Engineer: An arginine on a helix of our target, a phage tail assembly protein from Gammaproteobacteria, meets both chains of an antibody Fv.

The target sequence: MSKENVVTLEKPIKRGEQEITEVTLIKPTAGTLRGVGLAAVASSEVDALIKVLPRMTAPNLTEQEIATLELPDFVALAGKVVGFLSPSSVQ

The starting Fv: VH: QVQLQQWGAGLLKPSETLSLTCAVYGGSLSFYYWSWIRQPPGKGLEWIGEIDKDGDRFYNPSLKSRVTMSVDTSKNQFSLKVSSVTAADTAVYFCARADSFGPSIDVWGKGTTVTVSS VL: QSVLTQPPSASGTPGQRVSISCSGSSSNIGIDYVWWYQQLPGTAPKLLIFDNNIRPSGVPDRFSGSKSGTSASLAISGLRSEDEADYYCAARDYSLDSGVFGTGTKVTVL

Predicted structure:
């Protein structure tokens, strides 16, 4: 996995004794966005991102975990998702 | 706390459509994925697919052409249909709750035995 | 062809340690977490280990999980007769965009 698709969480997600500190974004296909409007994803609508992020994160984050992220971490993940919509993204 | 109750016809003839339903008690459909898994007699577990509360569906590629899942939010239920069954579809079918996308199952139904006559 | 391969059986005497391997690939175990399920005879599976090595409430600490590279392992220390069951690993496969289960391992207590 390329490190440019990795987000280091400022506030780790706790799962029992472990914490998730890094989340890798998997490049989406149109199928990844099924049931979610492309414009809604492109404009970073929160409800759209809450549905899409579980489908394209490794480790697999839950909708509940995404919905409770602090805003800097949510924005970092959203930025990666929107970045996949750009044909010239090299980062 | 969350409990799953499942039902459906247990005996089918070849070419019929298998239809199973799972009711969710003690919890909401929101924020979870709702899965079906099957286990042929004496064999291992096979992930069939999952659906969310909005009806967005994801299926095992090997079964995708024959599988349809649905959700009824007013009844807090989700369902599985498998068309054109053969003896190879004989299995115990489990409904399940997954907390993330994929096989992250934290609640299992008790299973429904489905037999397809040869 | 199974995506996740486990030995078909493992055995030990009471008190021994038994390990079960789960062999996957870079599209599943290599990038994501592993789940383990215990299926006692005649029952539905239950969650035993999540996120590679975390035990849910109620699972004894003699069960432990680990992951290295594209492989995972479940260990049962202090083996007891009630541990006689089938054990399945599971993961998401990003190439298939699907959940996958391992081939299963029957643990026998001698």

Analyst: That is target Arg55, numbering sequentially along each chain rather than by an antibody scheme. All structures and binding effects here are computed, not measured.

Engineer: Each trial alters the parent sequence, the best so far. The first pairs heavy Phe31Arg with light Tyr94Trp. Phe31 rests on target Glu63 and Gln64; Tyr94 touches target Ile26 and hydrogen-bonds to Asn60 and the Thr57 backbone. What happens?

Analyst: Predicted affinity is about unchanged, so the parent stays. Arg31 keeps only Glu63. Trp94 lies against target Ile26 and Arg55 through Ala58, and that wider packing may offset its lost hydrogen bonds.

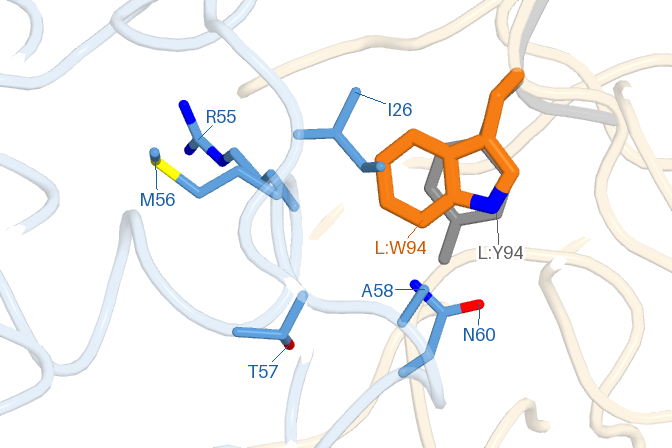
Light Tyr94Trp, old side chain gray and new orange, with target Ile26, Arg55, Thr57 and Asn60 in blue. Here and below, any dashes link polar atoms that lie close in one sampled model; a bond that most other predictions lack is treated as absent in the text.

Engineer: What about heavy Tyr33Asp? The tyrosine grazes target Lys51, Pro54 and Glu63.

Analyst: The predicted effect is strongly negative. No reliable pose emerges, so the cause is uncertain, but the ring may matter more than its faint contacts suggest.

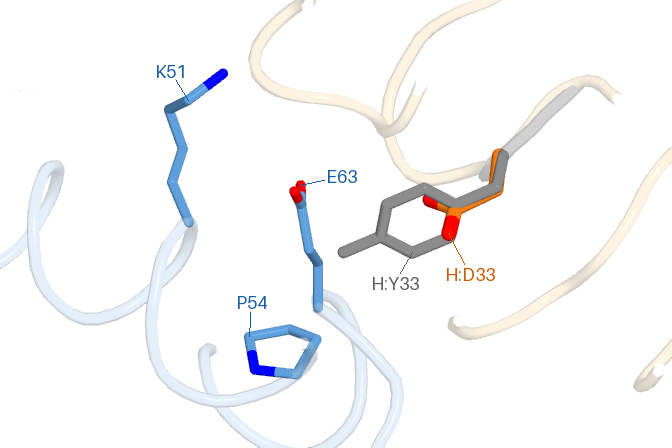
Heavy Tyr33Asp laid onto the parent's pose, with target Lys51, Pro54 and Glu63.

Engineer: Light Ile54 leans on target Gln18. And Ile54Val?

Analyst: The predicted effect is neutral, and isoleucine stays. Valine reaches Gln18 too, so the extra carbon seems dispensable.

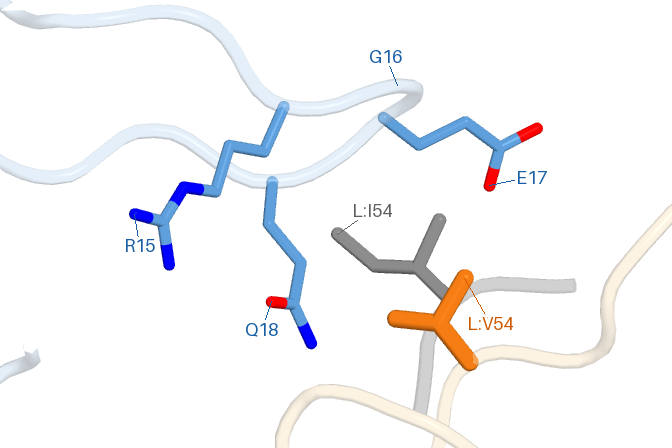
Light Ile54Val beside target Arg15 through Gln18.

Engineer: And light Ile54Gln, at that same Gln18 contact?

Analyst: Predicted affinity is higher, and the swap enters the parent sequence. Glutamine keeps the contact and hydrogen-bonds to the backbones of target Arg15 and Glu17. That probably outweighs a backbone bond lost between heavy Phe101 and target Asn60.

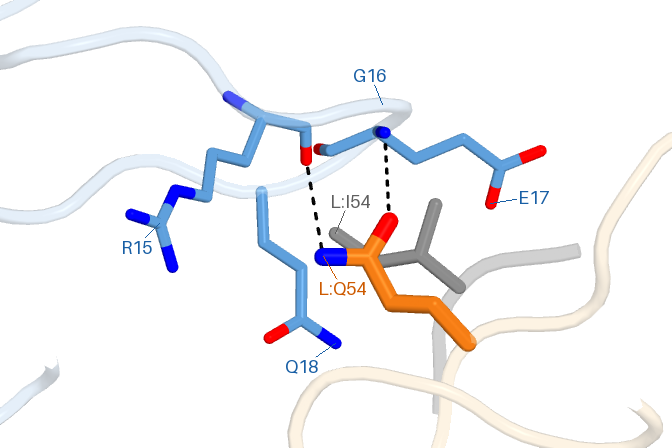
Light Ile54Gln with target Arg15, Glu17 and Gln18.

Engineer: What if light Gln54Ser replaces that backbone-bonding glutamine?

Analyst: Predicted affinity holds about level, and glutamine stays. Serine hydrogen-bonds to target Gln18 instead, and the heavy Phe101 bond returns. Either polar side chain appears to suit this edge.

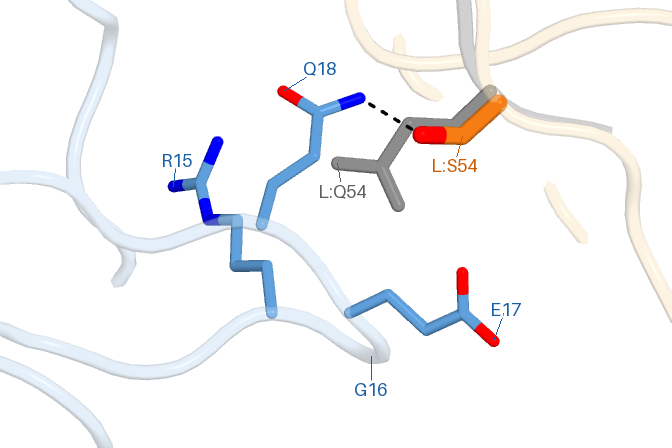
Light Gln54Ser with target Arg15, Glu17 and Gln18.

Engineer: Heavy Phe58 lies against target Arg34 and Arg55. How does Phe58Tyr fare?

Analyst: Predicted affinity is lower. Tyrosine adds a hydrogen bond to Arg55 but leaves Arg34, while light Asp32 and Tyr94 lose bonds to target Asn60. Accommodating the hydroxyl may shift the wider interface.

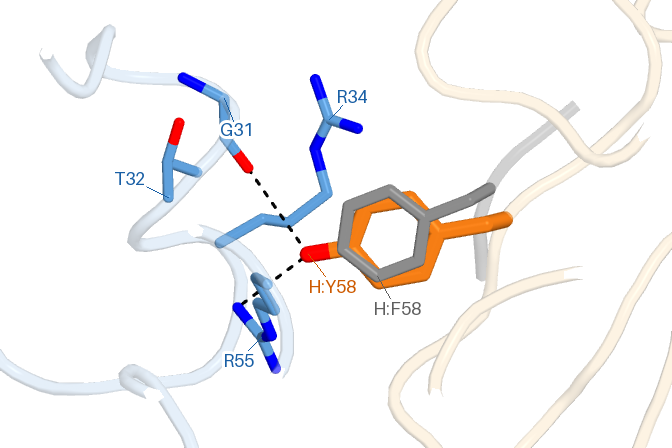
Heavy Phe58Tyr with target Arg34 and Arg55.

Engineer: Take heavy Phe58His with light Tyr94Thr. One ring covers those arginines, and the other meets target Ile26, Thr57 and Asn60.

Analyst: Together they give much lower predicted affinity, with no dependable pose. Lost aromatic packing is a plausible cause, though neither swap can be singled out.

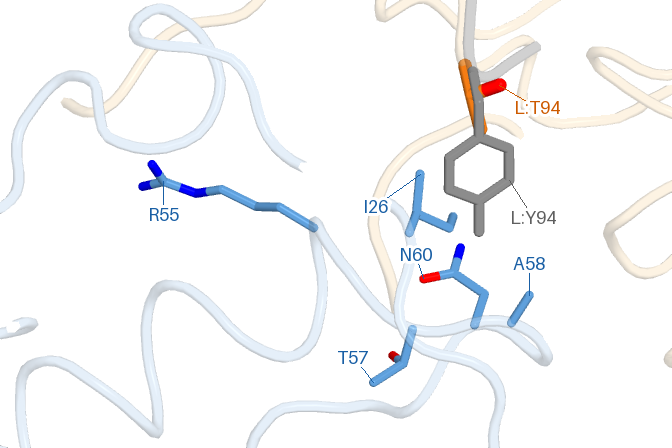
Light Tyr94Thr with target Ile26, Thr57 and Asn60.

Engineer: And heavy Asp56Gln with light Gln54Tyr? Asp56 forms salt bridges with target Lys51 and Arg55; Gln54 holds target Arg15, Glu17 and Gln18.

Analyst: The predicted effect is large and negative. The complex is too uncertain to read contacts from, and this trial cannot separate the swaps.

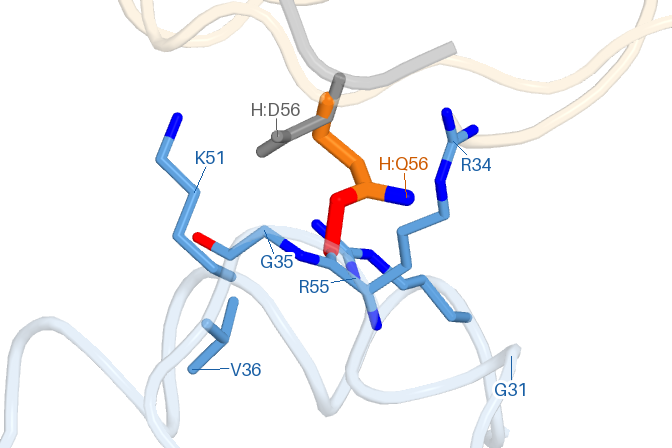
Heavy Asp56Gln with target Arg34, Lys51 and Arg55.

Engineer: What of heavy Tyr33Ala with light Asp32Leu? Tyr33 skims target Lys51, Pro54 and Glu63, and Asp32 hydrogen-bonds to target Asn60.

Analyst: Predicted affinity is lower. Alanine has no lasting contact, leucine rests on target Ala58, and light Arg92 and Tyr94 lose bonds to the target backbone. A weakened polar network may be responsible, through either swap.

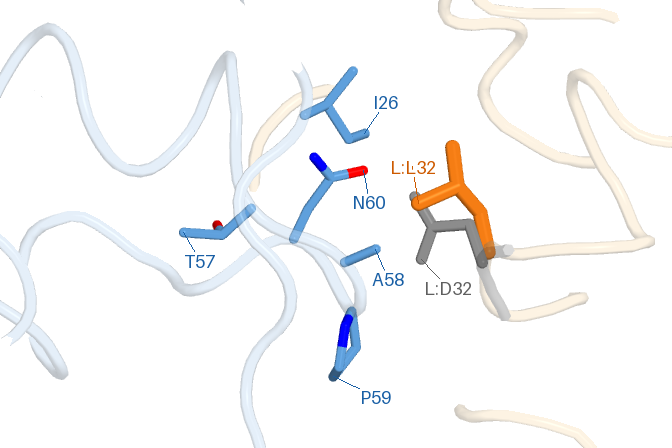
Light Asp32Leu with target Ala58 and Asn60.

Engineer: Consider light Tyr33Phe with light Arg92Gly. This tyrosine sits on target Pro59; Arg92 bonds to target Asn60 and the Pro54 and Arg55 backbones.

Analyst: The pair has a negative predicted effect and leaves the pose unresolved. Glycine cannot supply arginine's side-chain bonds, but the missing tyrosine hydroxyl could also contribute.

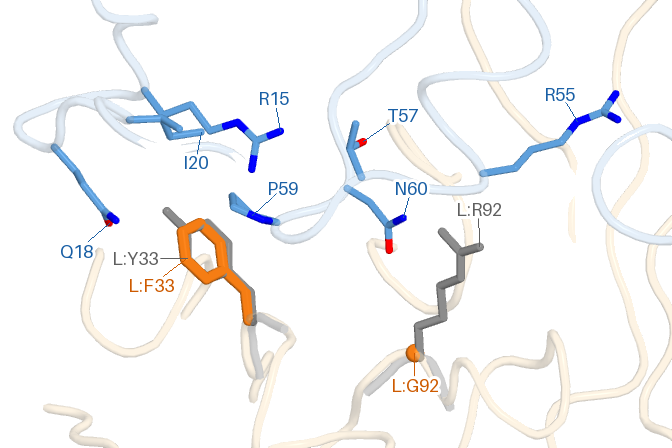
Light Tyr33Phe and Arg92Gly with target Arg55, Pro59 and Asn60.

Engineer: Heavy Ser100 nestles against target Asn60. What does Ser100Tyr do?

Analyst: Its predicted effect is negative. The ring also reaches target Arg15 and Thr62, but light Asp32 and Tyr94 lose bonds to Asn60. Extra bulk probably disturbs the fit around that asparagine.

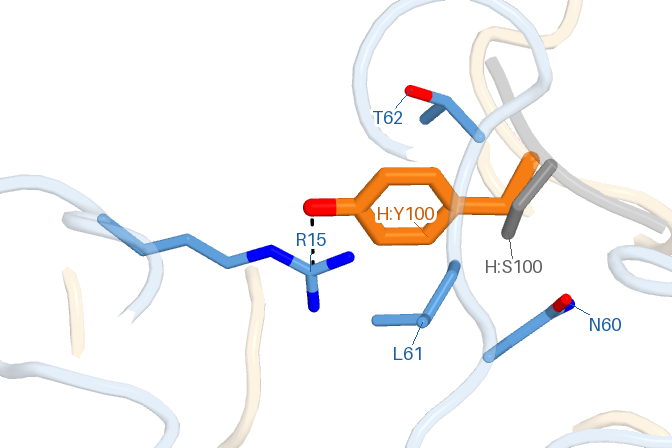
Heavy Ser100Tyr with target Arg15, Asn60 and Thr62.

Engineer: Next door, heavy Asp99 contacts target Thr62. And Asp99Leu?

Analyst: Predicted affinity is much higher, making this the parent sequence. Leucine only brushes Thr62, so direct contact does not explain it. Heavy Tyr33 gains a hydrogen bond and heavy Asp52 a salt bridge to target Arg55. Target Asn60 gains a bond from heavy Ser100 while losing ones from light Asp32 and Tyr94. Removing the charge may let the loop settle more favorably.

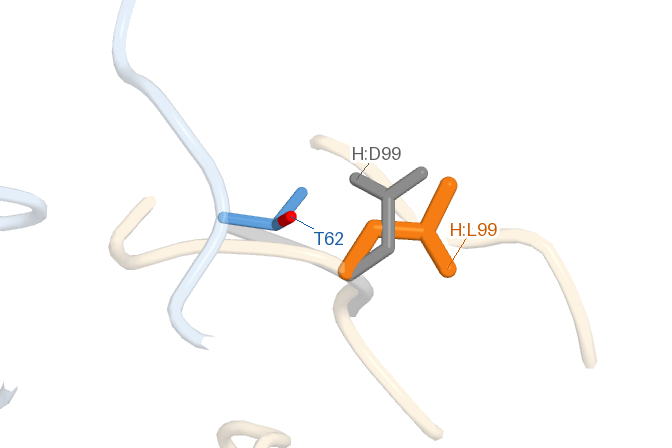
Heavy Asp99Leu with target Thr62.

Engineer: What about heavy Asp56Gln alone, where aspartate bridges target Lys51 and Arg55?

Analyst: Predicted affinity is far lower. Glutamine turns to target Arg34, bonding to its backbone. Both bridges go, as do the heavy Tyr33 and Asp52 links to Arg55, suggesting disruption beyond the swapped residue.

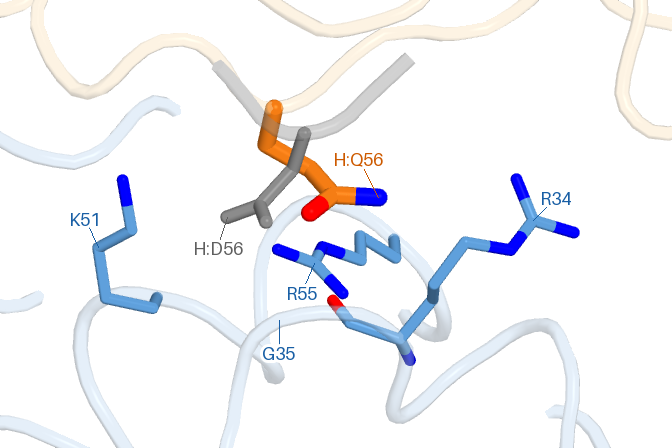
Heavy Asp56Gln with target Arg34, Gly35, Lys51 and Arg55.

Engineer: Heavy Tyr32 has no consistent target contact. How about Tyr32Trp?

Analyst: The predicted effect is negative. Tryptophan scarcely reaches target Gln64, and heavy Ser100 loses packing against target Asn60. The contacts give no firm explanation.

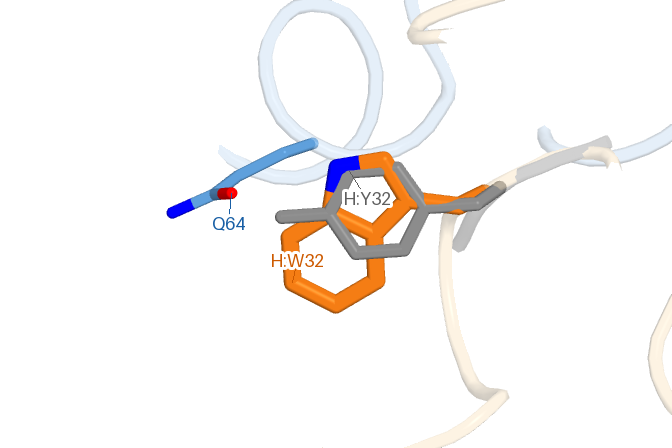
Heavy Tyr32Trp with target Gln64.

Engineer: Light Asp32 hydrogen-bonds to the backbone of target Asn60. And Asp32Ile?

Analyst: That gives sharply lower predicted affinity. Isoleucine meets target Ile26 instead, while heavy Ser100 loses its Asn60 bond and light Asn53 its bond to target Gln18. As the leucine variant also suggests, greasy packing seems a poor substitute for a polar contact here.

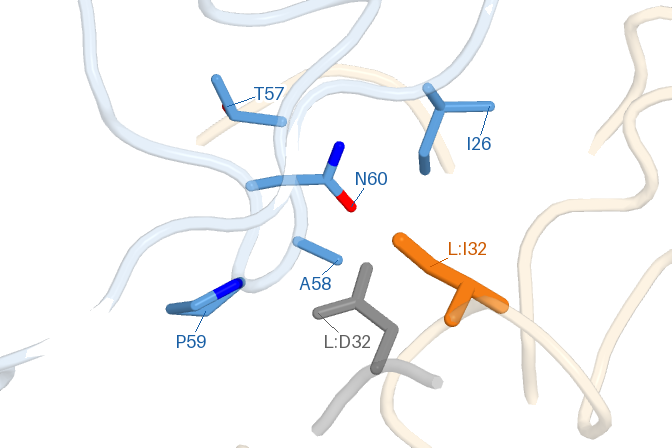
Light Asp32Ile with target Ile26 and Asn60.

Engineer: Heavy Ser100 now bonds to target Asn60 and the Leu61 backbone, and touches Thr62. What does Ser100Thr change?

Analyst: Predicted affinity is lower. Threonine keeps the packing and the Leu61 bond but loses the Asn60 bond. Even an added methyl may crowd this spot.

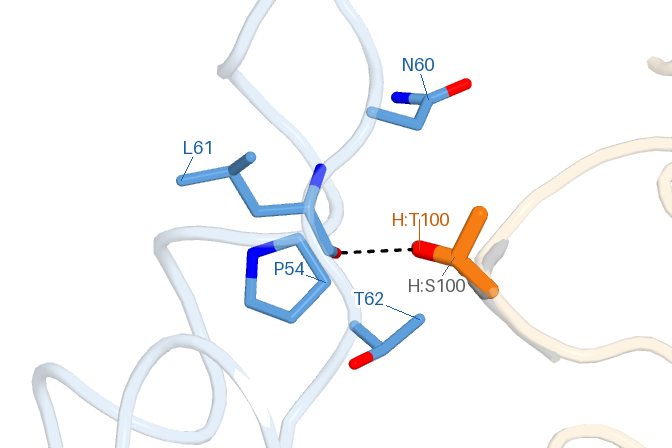
Heavy Ser100Thr with target Asn60, Leu61 and Thr62.

Engineer: And light Arg92Glu? The arginine lies along target Arg55, bonding to its backbone and that of Pro54.

Analyst: The predicted effect is negative. Glutamate finds no stable partner, and heavy Tyr33 and Ser100 lose hydrogen bonds too. It probably suffers because it cannot donate bonds to backbone carbonyls.

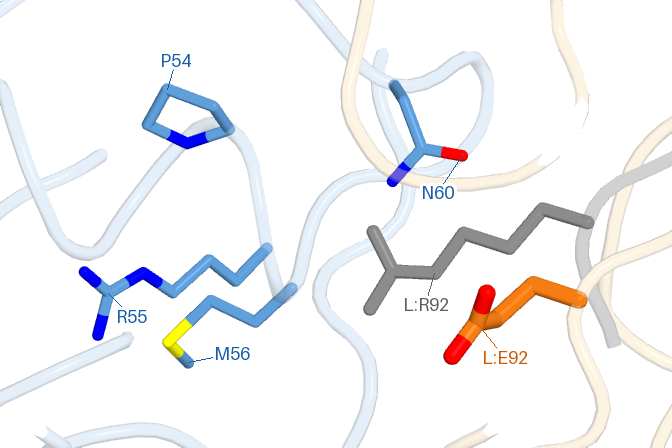
Light Arg92Glu with target Pro54 and Arg55.

Engineer: How about heavy Phe31Gly with heavy Asp56Ala? Phe31 touches target Glu63, and Asp56 still bridges target Lys51 and Arg55.

Analyst: The predicted effect is positive, and both swaps are kept. Glycine hardly reaches Glu63, while alanine rests on target Arg34. Alanine gives up the bridges as glutamine does, but the other Arg55 links survive, perhaps because it is smaller. Neither swap can be credited alone.

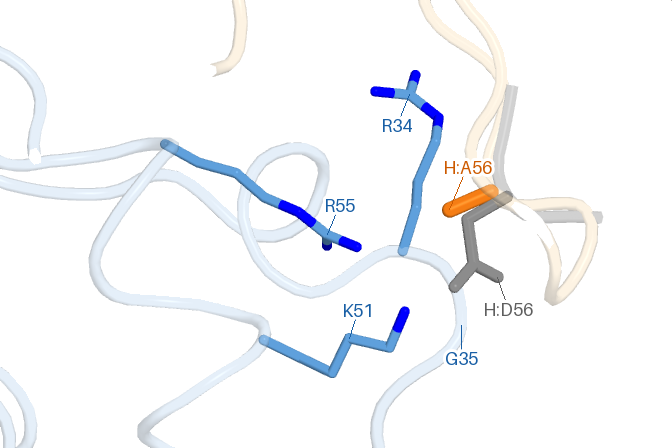
Heavy Asp56Ala with target Arg34, Lys51 and Arg55.

Engineer: Which design ranks highest overall?

Analyst: That one, with heavy Phe31Gly, Asp56Ala and Asp99Leu plus light Ile54Gln. Its predicted affinity is far higher than the start's, and its interface is modelled with confidence.

Its sequence: VH: QVQLQQWGAGLLKPSETLSLTCAVYGGSLSGYYWSWIRQPPGKGLEWIGEIDKDGARFYNPSLKSRVTMSVDTSKNQFSLKVSSVTAADTAVYFCARALSFGPSIDVWGKGTTVTVSS VL: QSVLTQPPSASGTPGQRVSISCSGSSSNIGIDYVWWYQQLPGTAPKLLIFDNNQRPSGVPDRFSGSKSGTSASLAISGLRSEDEADYYCAARDYSLDSGVFGTGTKVTVL

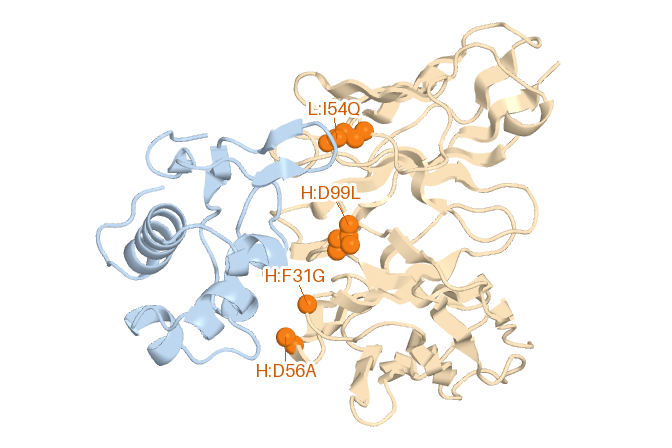
The whole final complex, target pale blue and binder pale orange, with side chains that differ from the start as orange spheres.

Engineer: So what does this target want from a binder?

Analyst: Around target Lys51 and Arg55, the predictions favor acids at heavy 52 and 54, tyrosine at heavy 33, phenylalanines at heavy 58 and 101, and arginine at light 92 to grip the backbone. Along the target's Asn60 loop, they favor a small serine at heavy 100, aspartate at light 32 and aromatic rings at light 33 and 94. Near target Arg15 and Gln18, light Asp51 supplies a salt bridge, and light 54 suits glutamine or serine. Leucine ranks well above aspartate at heavy 99, and alanine suits heavy 56, at least alongside heavy Gly31.

They disfavor glutamine at heavy 56, a ring hydroxyl at heavy 58, added bulk at heavy 32 or 100, a hydrophobic residue at light 32, and acids at heavy 33 or light 92. A new contact tends not to pay when it costs existing bonds around target Arg55 and Asn60.